Biochemist: The target is an archaeal putative ACR of the YggU family: MEAIMNALIRTGKKKFGLSFDSENELLIIEITENPEKGKANKEIIKELKKFFKSEIELVSGLKSKKKRIKISLPKQEVLNLLNNTN

The starting antibody Fv, numbered sequentially along each chain, is: VH: EVQLVESGGGLEQPGGSLRLSCAGSGFSISENAMTWVRQAPGKGLEWVSSINAGDSKTYYADSVKGRFTISRDNSKNTLYLQMNSLRAEDTAVYYCAKIKFIYYGGGNTAILDVWGQGTTVTVSS VL: DIVMTQSPLSLPVTPGEPASISCRSSQSVMNSYGNNNLDWYLQKSGQSPQLLIYLASERFSGVPDRFSGSGSGTDFTLKISRVEAEDVGFYYCMQTLQLPWTFGQGTKLEIK

Modelled complex:
Amino acid sequence: MEAIMNALIRTGKKKFGLSFDSENELLIIEITENPEKGKANKEIIKELKKFFKSEIELVSGLKSKKKRIKISLPKQEVLNLLNNTN
Amino acid sequence: EVQLVESGGGLEQPGGSLRLSCAGSGFSISENAMTWVRQAPGKGLEWVSSINAGDSKTYYADSVKGRFTISRDNSKNTLYLQMNSLRAEDTAVYYCAKIKFIYYGGGNTAILDVWGQGTTVTVSS
Amino acid sequence: DIVMTQSPLSLPVTPGEPASISCRSSQSVMNSYGNNNLDWYLQKSGQSPQLLIYLASERFSGVPDRFSGSGSGTDFTLKISRVEAEDVGFYYCMQTLQLPWTFGQGTKLEIK
Repeated sequence: MEAIMNALIRTGKKKFGLSFDSENELLIIEITENPEKGKANKEIIKELKKFFKSEIELVSGLKSKKKRIKISLPKQEVLNLLNNTN
Repeated sequence: EVQLVESGGGLEQPGGSLRLSCAGSGFSISENAMTWVRQAPGKGLEWVSSINAGDSKTYYADSVKGRFTISRDNSKNTLYLQMNSLRAEDTAVYYCAKIKFIYYGGGNTAILDVWGQGTTVTVSS
Repeated sequence: DIVMTQSPLSLPVTPGEPASISCRSSQSVMNSYGNNNLDWYLQKSGQSPQLLIYLASERFSGVPDRFSGSGSGTDFTLKISRVEAEDVGFYYCMQTLQLPWTFGQGTKLEIK
């Protein structure tokens, strides 16, 4: 099963960051790379694969800070990983 | 607008029970981890209980284990705290709060980004 | 349990002057990735707490830049570069490294 998540990308950060904006149902993805020539998208895919331990695909928004992202996990498990107490 | 509103506080005798409610609006309680934090009169803040999103695993401070139960009703978008076997030391303002997890530089942290206004529980003879 | 100890407990400040609040933990609140799971909250009179700083030094959205946090491991500081009347209230540090999550006892900031 898979989940499609809306995401907002914020650039110019010191480290990779990921959180969930529950009000707008958005992944908030903070990246270190500049937005040129797919470097931002490559960082997003790499770090999301590391976090979710799953396949990641950018479905839309390849040149936009507003993206749709496919995660090869059930939506409930995606939310569990984003919202659990450690 | 995201809001949390607590209710159900009141005066009880030691050994009594109360159920606190925390109604959410502008977001889904079932999709978020939630917590209760209390503040005794003139004192600081104390974590009481949390419930995970999704798997609904629950956690309790030692001072309330076996007496308090955190739960939620997703159809009503409401978080609960069932408080049994009340003691005078349970007297406090009880806040519910939304937990936001932030993954940063490889690790997670939790912040309490939205709080209700609190409901007062008084336990006295 | 990780015990959080704040000093001072009472902090009268002249408006426009800096303020500094210390928070010490009984054991490290740094996670295995080098992040300090230490937050600062402000509770104004009659209000619920509001987040100021997370991860020891990251300012929460909407928090004025006169607030800053620093420190690592067991020793942390919240600084206000120029205190304003609206900053009056109780300041709490909180660790979220492990359950039970624990708060400092609070520091009352007031205008003298």

Structural biologist: All structures and binding outcomes here are computer predictions, not measurements.

Biochemist: What happens with heavy N32Y in CDR-H1 together with heavy Y103T in CDR-H3?

Structural biologist: The pair is predicted to diminish binding greatly compared with the starting design, our reference. Heavy N32 originally hydrogen bonds to target S22, while heavy Y103 rests against target F16, L18 and F51 and forms a backbone hydrogen bond with that leucine. The variant cannot be placed reliably on the target, so its contacts are unknown, and neither edit can be blamed alone.

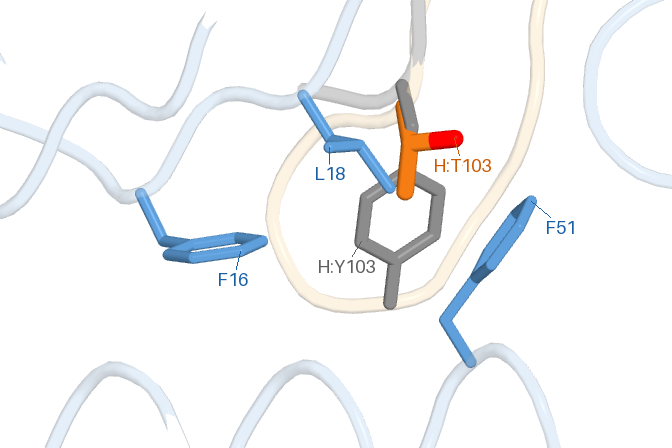
Heavy Y103T is shown with the old side chain in gray, the new one in orange, and target F16, L18 and F51 in blue. These views use one predicted model apiece and draw its polar contacts as dashes; a bond that most other predictions lack is treated as absent in the text.

Biochemist: How does heavy G105L, in CDR-H3, fare?

Structural biologist: It is far inferior by the score. In the reference, heavy G105 and target F16 share a hydrogen bond between their backbones; with leucine, no dependable complex emerges. Glycine takes little room and allows unusual backbone angles, and this close approach may need either property.

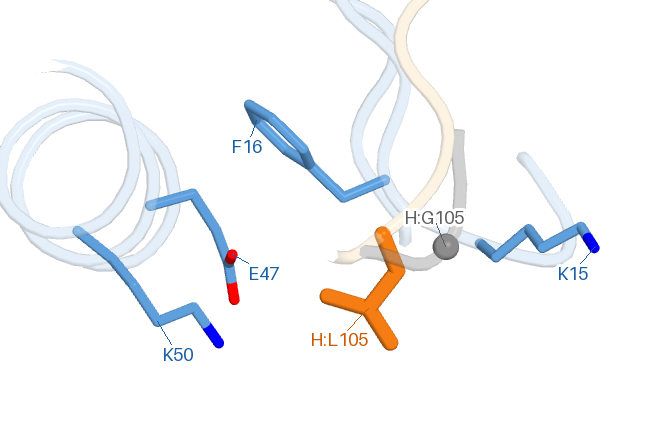
Heavy G105L is shown with target K15, F16, E47 and K50.

Biochemist: And heavy Y103L combined with heavy N108R, both in that loop?

Structural biologist: Predicted binding diminishes sharply. The edits replace the aromatic ring lying against target F16, L18 and F51, and put a long, charged side chain where heavy N108 only grazes target F51 and N86. Either could be disruptive, but the variant's position is too uncertain to say how.

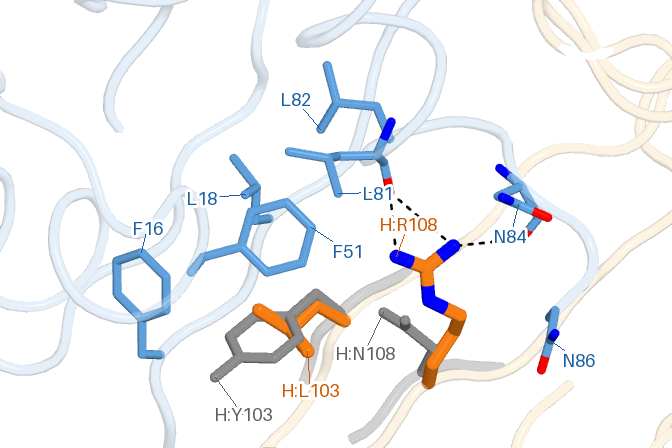
Heavy Y103L and N108R appear with target residues including F16, L18, F51 and N86.

Biochemist: What about heavy K98N, at the base of CDR-H3?

Structural biologist: By the score, it is much inferior to the reference. Heavy K98 donates a hydrogen bond to target S22. Asparagine is shorter and uncharged, so lost reach or charge may matter, though the variant gives no trustworthy structure in which to check.

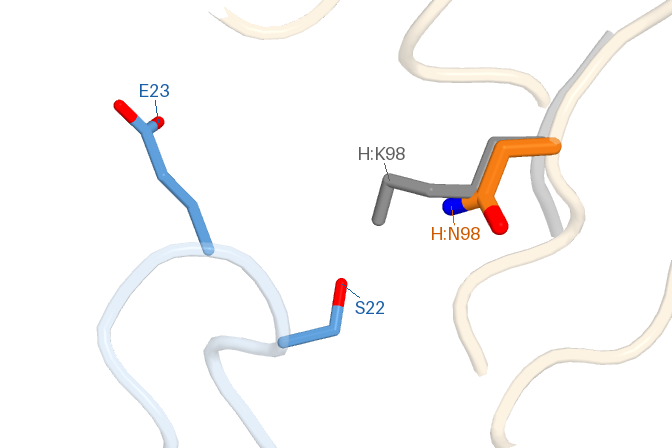
Heavy K98N is drawn beside target S22 and E23.

Biochemist: Suppose heavy K98G comes with heavy Y104W, farther along the loop.

Structural biologist: That combination is predicted to diminish binding severely. Glycine removes the side chain that reaches target S22, while tryptophan enlarges a ring that lies against target K15. The new arrangement is unresolved, and the two effects cannot be separated.

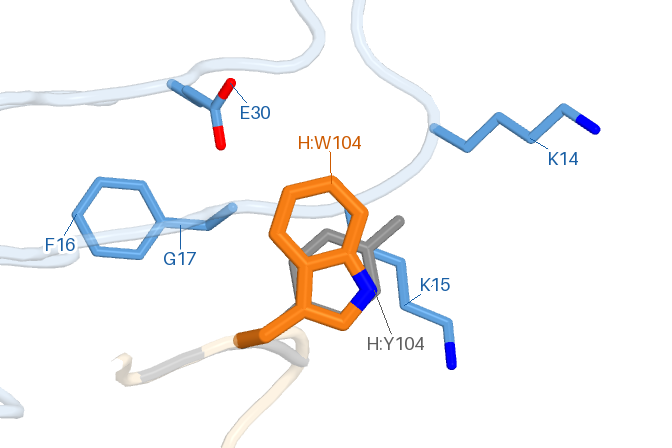
Heavy Y104W is shown with target K14, K15, F16, G17 and E30.

Biochemist: What does heavy S56T do in CDR-H2?

Structural biologist: It is predicted to boost binding, and this variant becomes the reference. Neither serine nor threonine keeps a steady contact with the target, but nearby heavy A53 gains a backbone hydrogen bond to target N84. The benefit may therefore be indirect, with the branched threonine favoring a loop shape that allows this bond.

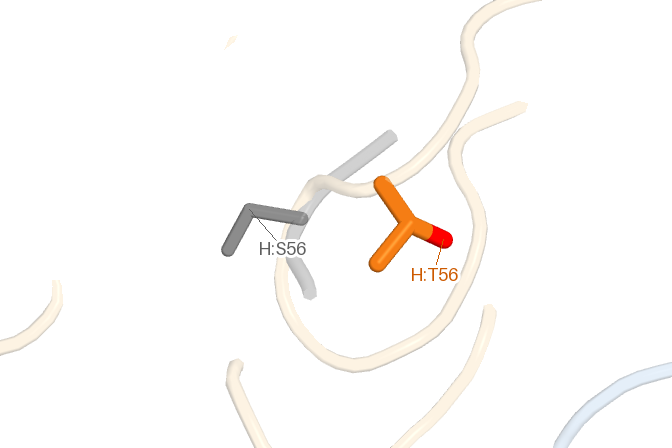
Heavy S56T is shown with no target residue close enough to draw.

Biochemist: With heavy T56 carried forward, how does heavy N32F in CDR-H1 compare?

Structural biologist: It is inferior by the score. Phenylalanine settles against target F20, S22 and N83, but gives up the asparagine's hydrogen bond to target S22. Touching more residues apparently does not make up for replacing a small polar partner on this partly polar surface.

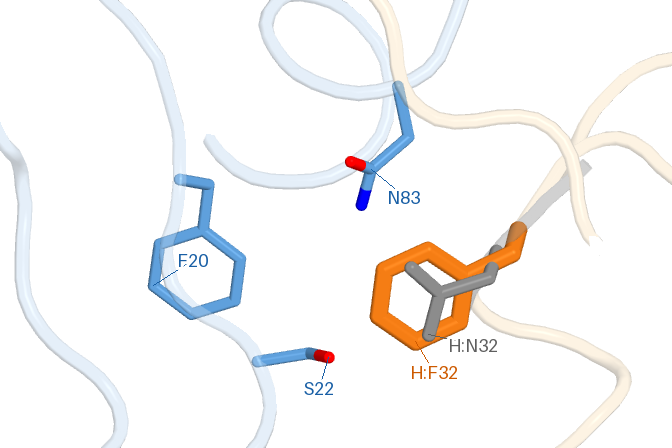
Heavy N32F appears with target F20, S22 and N83.

Biochemist: And heavy K98S, back in CDR-H3?

Structural biologist: This edit is predicted to diminish binding greatly. In the current reference, heavy K98 only brushes target S22, and serine makes no lasting contact. So small a change in contacts does not explain so large a loss. The lysine might help support the loop itself.

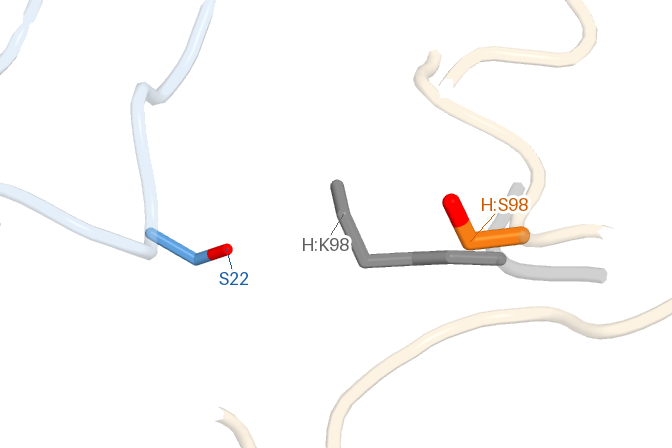
Heavy K98S is drawn with target S22.

Biochemist: What comes of heavy Y103H in the same loop?

Structural biologist: Predicted binding is essentially unchanged, so the reference keeps tyrosine. Histidine preserves the backbone bond with target L18 and the packing against target L18 and F51. It loses target F16, but now leans on target L82 and hydrogen bonds to its backbone. The smaller, more polar ring seems to trade one set of contacts for a comparable one.

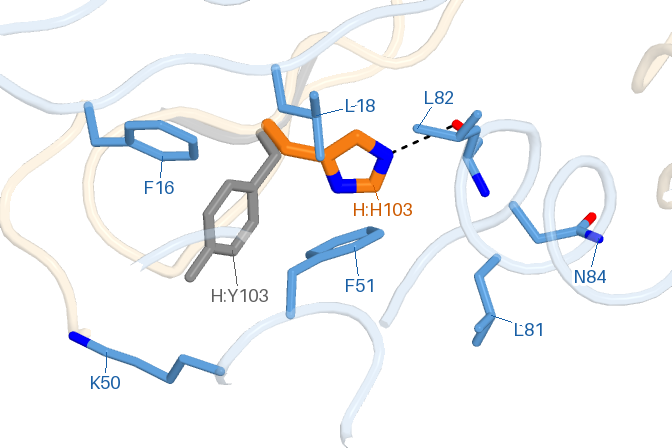
Heavy Y103H is shown among target residues including F16, L18, F51 and L82.

Biochemist: How about heavy F27M in CDR-H1 plus heavy G105R in CDR-H3?

Structural biologist: Together they are far inferior by the score. Heavy F27 has only a glancing contact with target S22, whereas heavy G105 pairs with the backbone of target F16. The variant has no reliable placement. Crowding at the glycine position would fit the leucine result, but the methionine may contribute too.

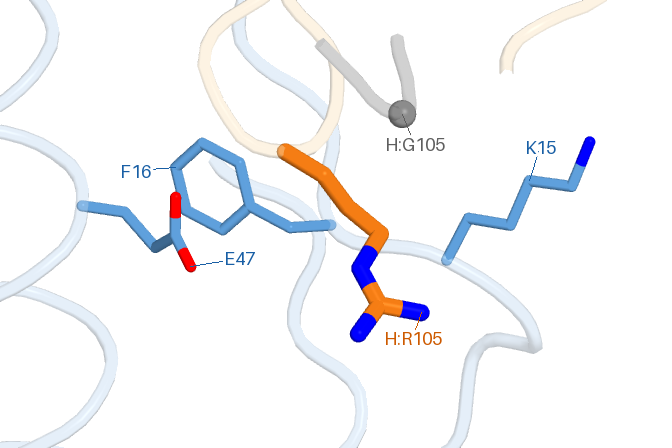
Heavy G105R appears beside target K15, F16 and E47.

Biochemist: What is the result for heavy Y103D?

Structural biologist: Binding is predicted to diminish steeply. The tyrosine occupies the hydrophobic patch formed by target F16, L18 and F51, where burying a short, negatively charged side chain would probably be costly. That is an inference, since the aspartate's contacts cannot be established. Alongside the histidine result, it suggests that a ring matters here.

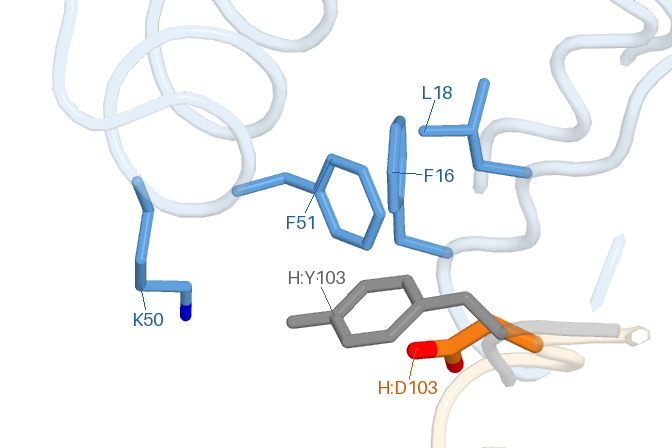
Heavy Y103D is laid onto the earlier design's pose, with target F16, L18, K50 and F51.

Biochemist: And its CDR-H3 neighbor, with heavy Y104Q?

Structural biologist: That variant scores as inferior to the reference. Both tyrosine and glutamine lie against target K15, so the contact partner alone does not explain the loss. A flat aromatic face may suit the lysine's long carbon chain and positive tip better than a flexible amide does.

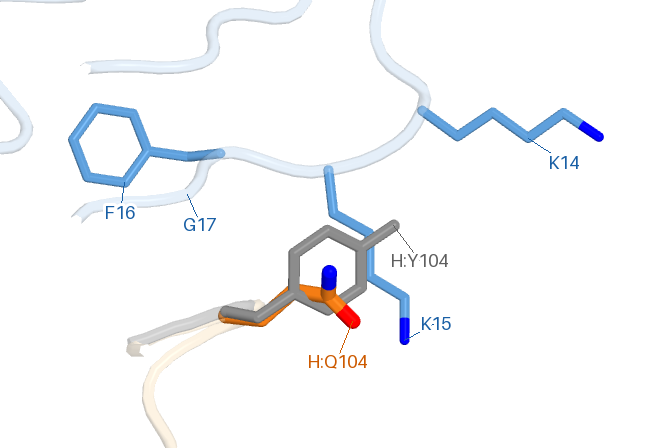
Heavy Y104Q is shown with target K14, K15, F16 and G17.

Biochemist: Where does heavy I102S, also in CDR-H3, come out?

Structural biologist: Far inferior by the score. Isoleucine and serine both just skim target L18 and S19, leaving no clear explanation at the interface. Perhaps the bulky, branched isoleucine holds the loop in the extended shape its neighbors need for backbone pairing.

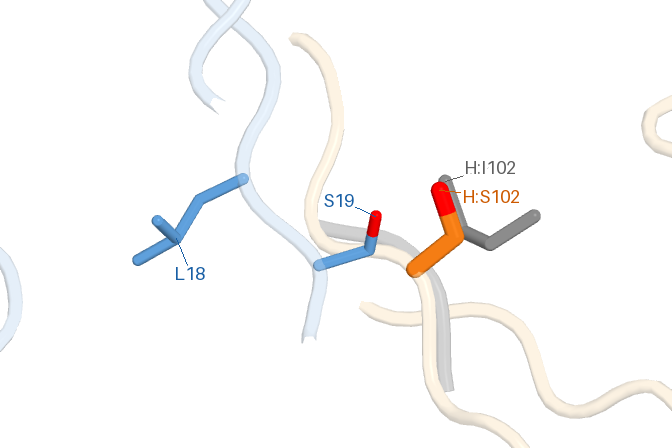
Heavy I102S is drawn next to target L18 and S19.

Biochemist: What does heavy Y104T give?

Structural biologist: It is predicted to diminish binding substantially. The ring that covers target K15 is gone, and no convincing bound arrangement remains. Threonine is short and branches near the backbone, so it may be less able than glutamine to lie along that lysine.

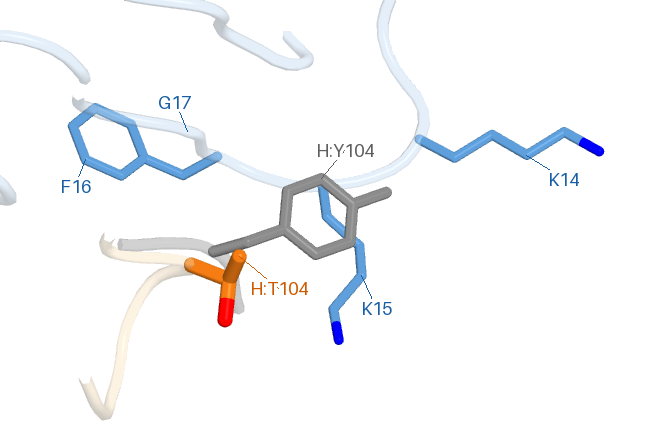
Heavy Y104T appears with target K14, K15, F16 and G17.

Biochemist: In CDR-H2, how does heavy G54A do?

Structural biologist: The score puts it inferior to the reference. Glycine and alanine each make only marginal contact with target N80, so the contacts leave the difference unexplained. The added methyl may restrict the loop without reaching far enough to gain useful packing.

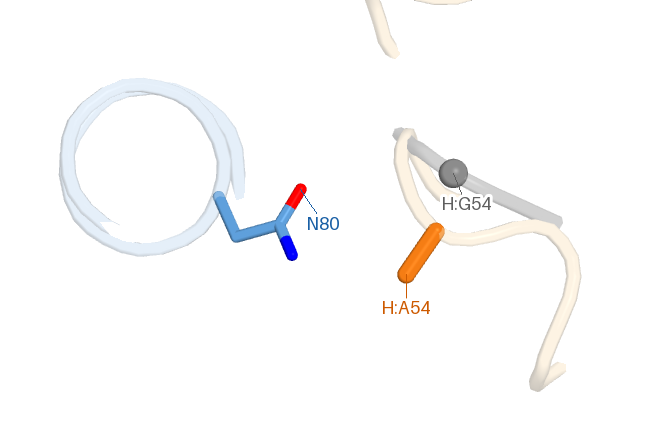
Heavy G54A is shown beside target N80.

Biochemist: What about heavy F27L in CDR-H1 with heavy F101W in CDR-H3?

Structural biologist: The pair is about level by the score, and neither edit is kept. Leucine loses the faint contact of heavy F27 with target S22. Heavy W101 sits against target N83, N84 and T85, as the phenylalanine does, and adds a hydrogen bond to the backbone of target N83. The edits could each be neutral, or they could offset one another.

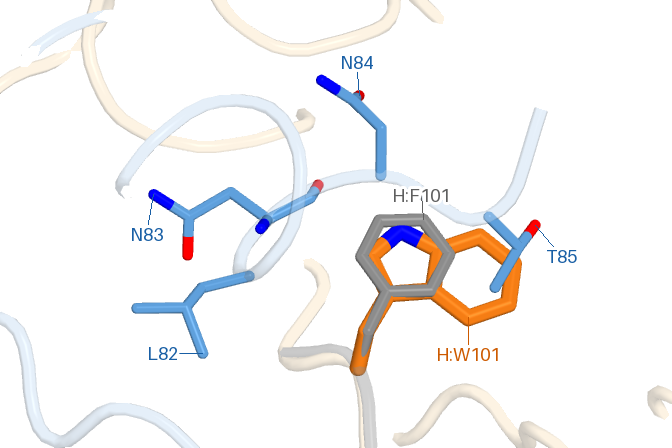
Heavy F101W is drawn with target L82, N83, N84 and T85.

Biochemist: And heavy G54F in CDR-H2 together with light T96S in CDR-L3?

Structural biologist: They are predicted to boost binding greatly, and both enter the reference. Where glycine hardly reaches target N80, heavy F54 lies across Q76, L79 and N80 on a target helix. Light position 96 has no persistent target contact before or after. The new packing is the likelier cause, since a large ring can cover helix surface that alanine cannot reach, but neither edit is assessed alone.

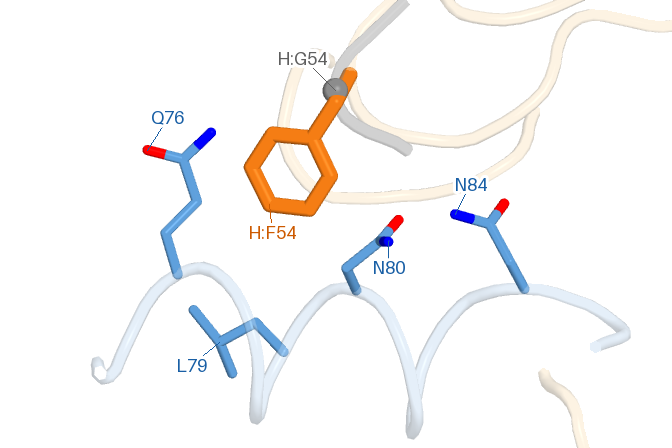
Heavy G54F is shown with target Q76, L79, N80 and N84.

Biochemist: On that reference, what does heavy Y104R do in CDR-H3?

Structural biologist: It is markedly inferior by the score. Heavy Y104 still rests on target K15 in the reference, while the arginine variant cannot be positioned with confidence. Repulsion from target K14 and K15 is plausible, although the losses with uncharged glutamine and threonine suggest that removing the ring is itself costly.

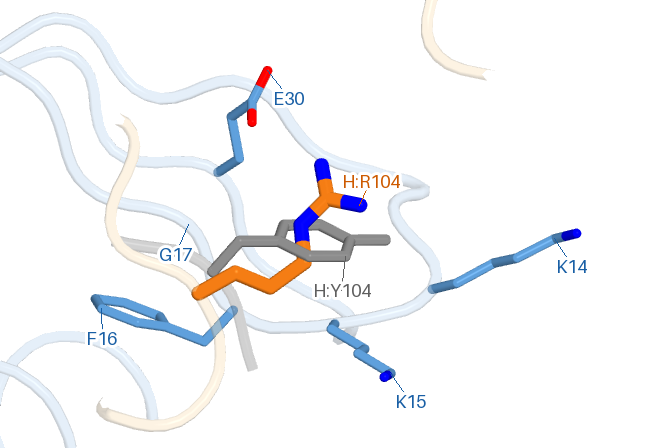
Heavy Y104R is laid onto the earlier design's pose, with target K14, K15, F16, G17 and E30.

Biochemist: Which design is best overall?

Structural biologist: The one carrying heavy S56T, heavy G54F and light T96S. It is far superior to the start by the score, and its interface is predicted with confidence. Its sequence is: VH: EVQLVESGGGLEQPGGSLRLSCAGSGFSISENAMTWVRQAPGKGLEWVSSINAFDTKTYYADSVKGRFTISRDNSKNTLYLQMNSLRAEDTAVYYCAKIKFIYYGGGNTAILDVWGQGTTVTVSS VL: DIVMTQSPLSLPVTPGEPASISCRSSQSVMNSYGNNNLDWYLQKSGQSPQLLIYLASERFSGVPDRFSGSGSGTDFTLKISRVEAEDVGFYYCMQSLQLPWTFGQGTKLEIK

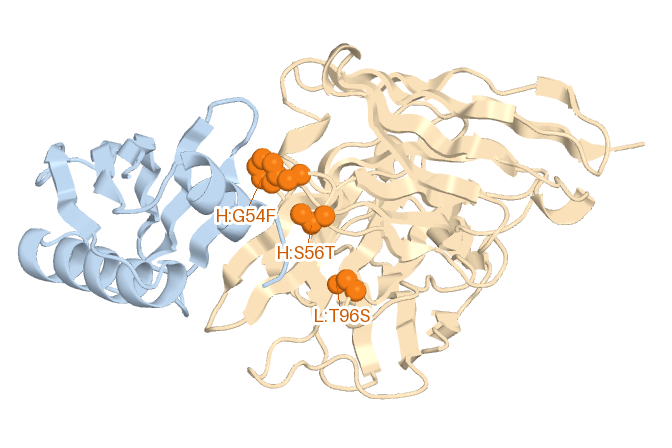
The whole final complex shows the target in pale blue and the binder in pale orange, with side chains that differ from the start as orange spheres.

Biochemist: So what does this target want from a binder?

Structural biologist: The predictions favor a heavy chain interface built around CDR-H3, with heavy Y103 and G105 bonding to the backbones of target L18 and F16. Heavy position 103 suits a ring, tyrosine or histidine, against the hydrophobic patch. Heavy 104 does best as tyrosine against target K15, and heavy 105 as glycine. An aromatic residue at heavy 101 covers target N83 to T85.

In CDR-H2, they favor threonine at heavy 56 and, at least alongside light S96, phenylalanine at heavy 54 against the target helix. In CDR-H1, they favor heavy N32 as a small hydrogen bonding partner for target S22.

They argue against an aromatic ring at heavy 32, alanine at heavy 54, aspartate at heavy 103, glutamine, threonine or arginine at heavy 104, and bulk at heavy 105. They also favor keeping heavy K98 and I102, which touch the target only lightly yet are costly to replace with smaller polar residues.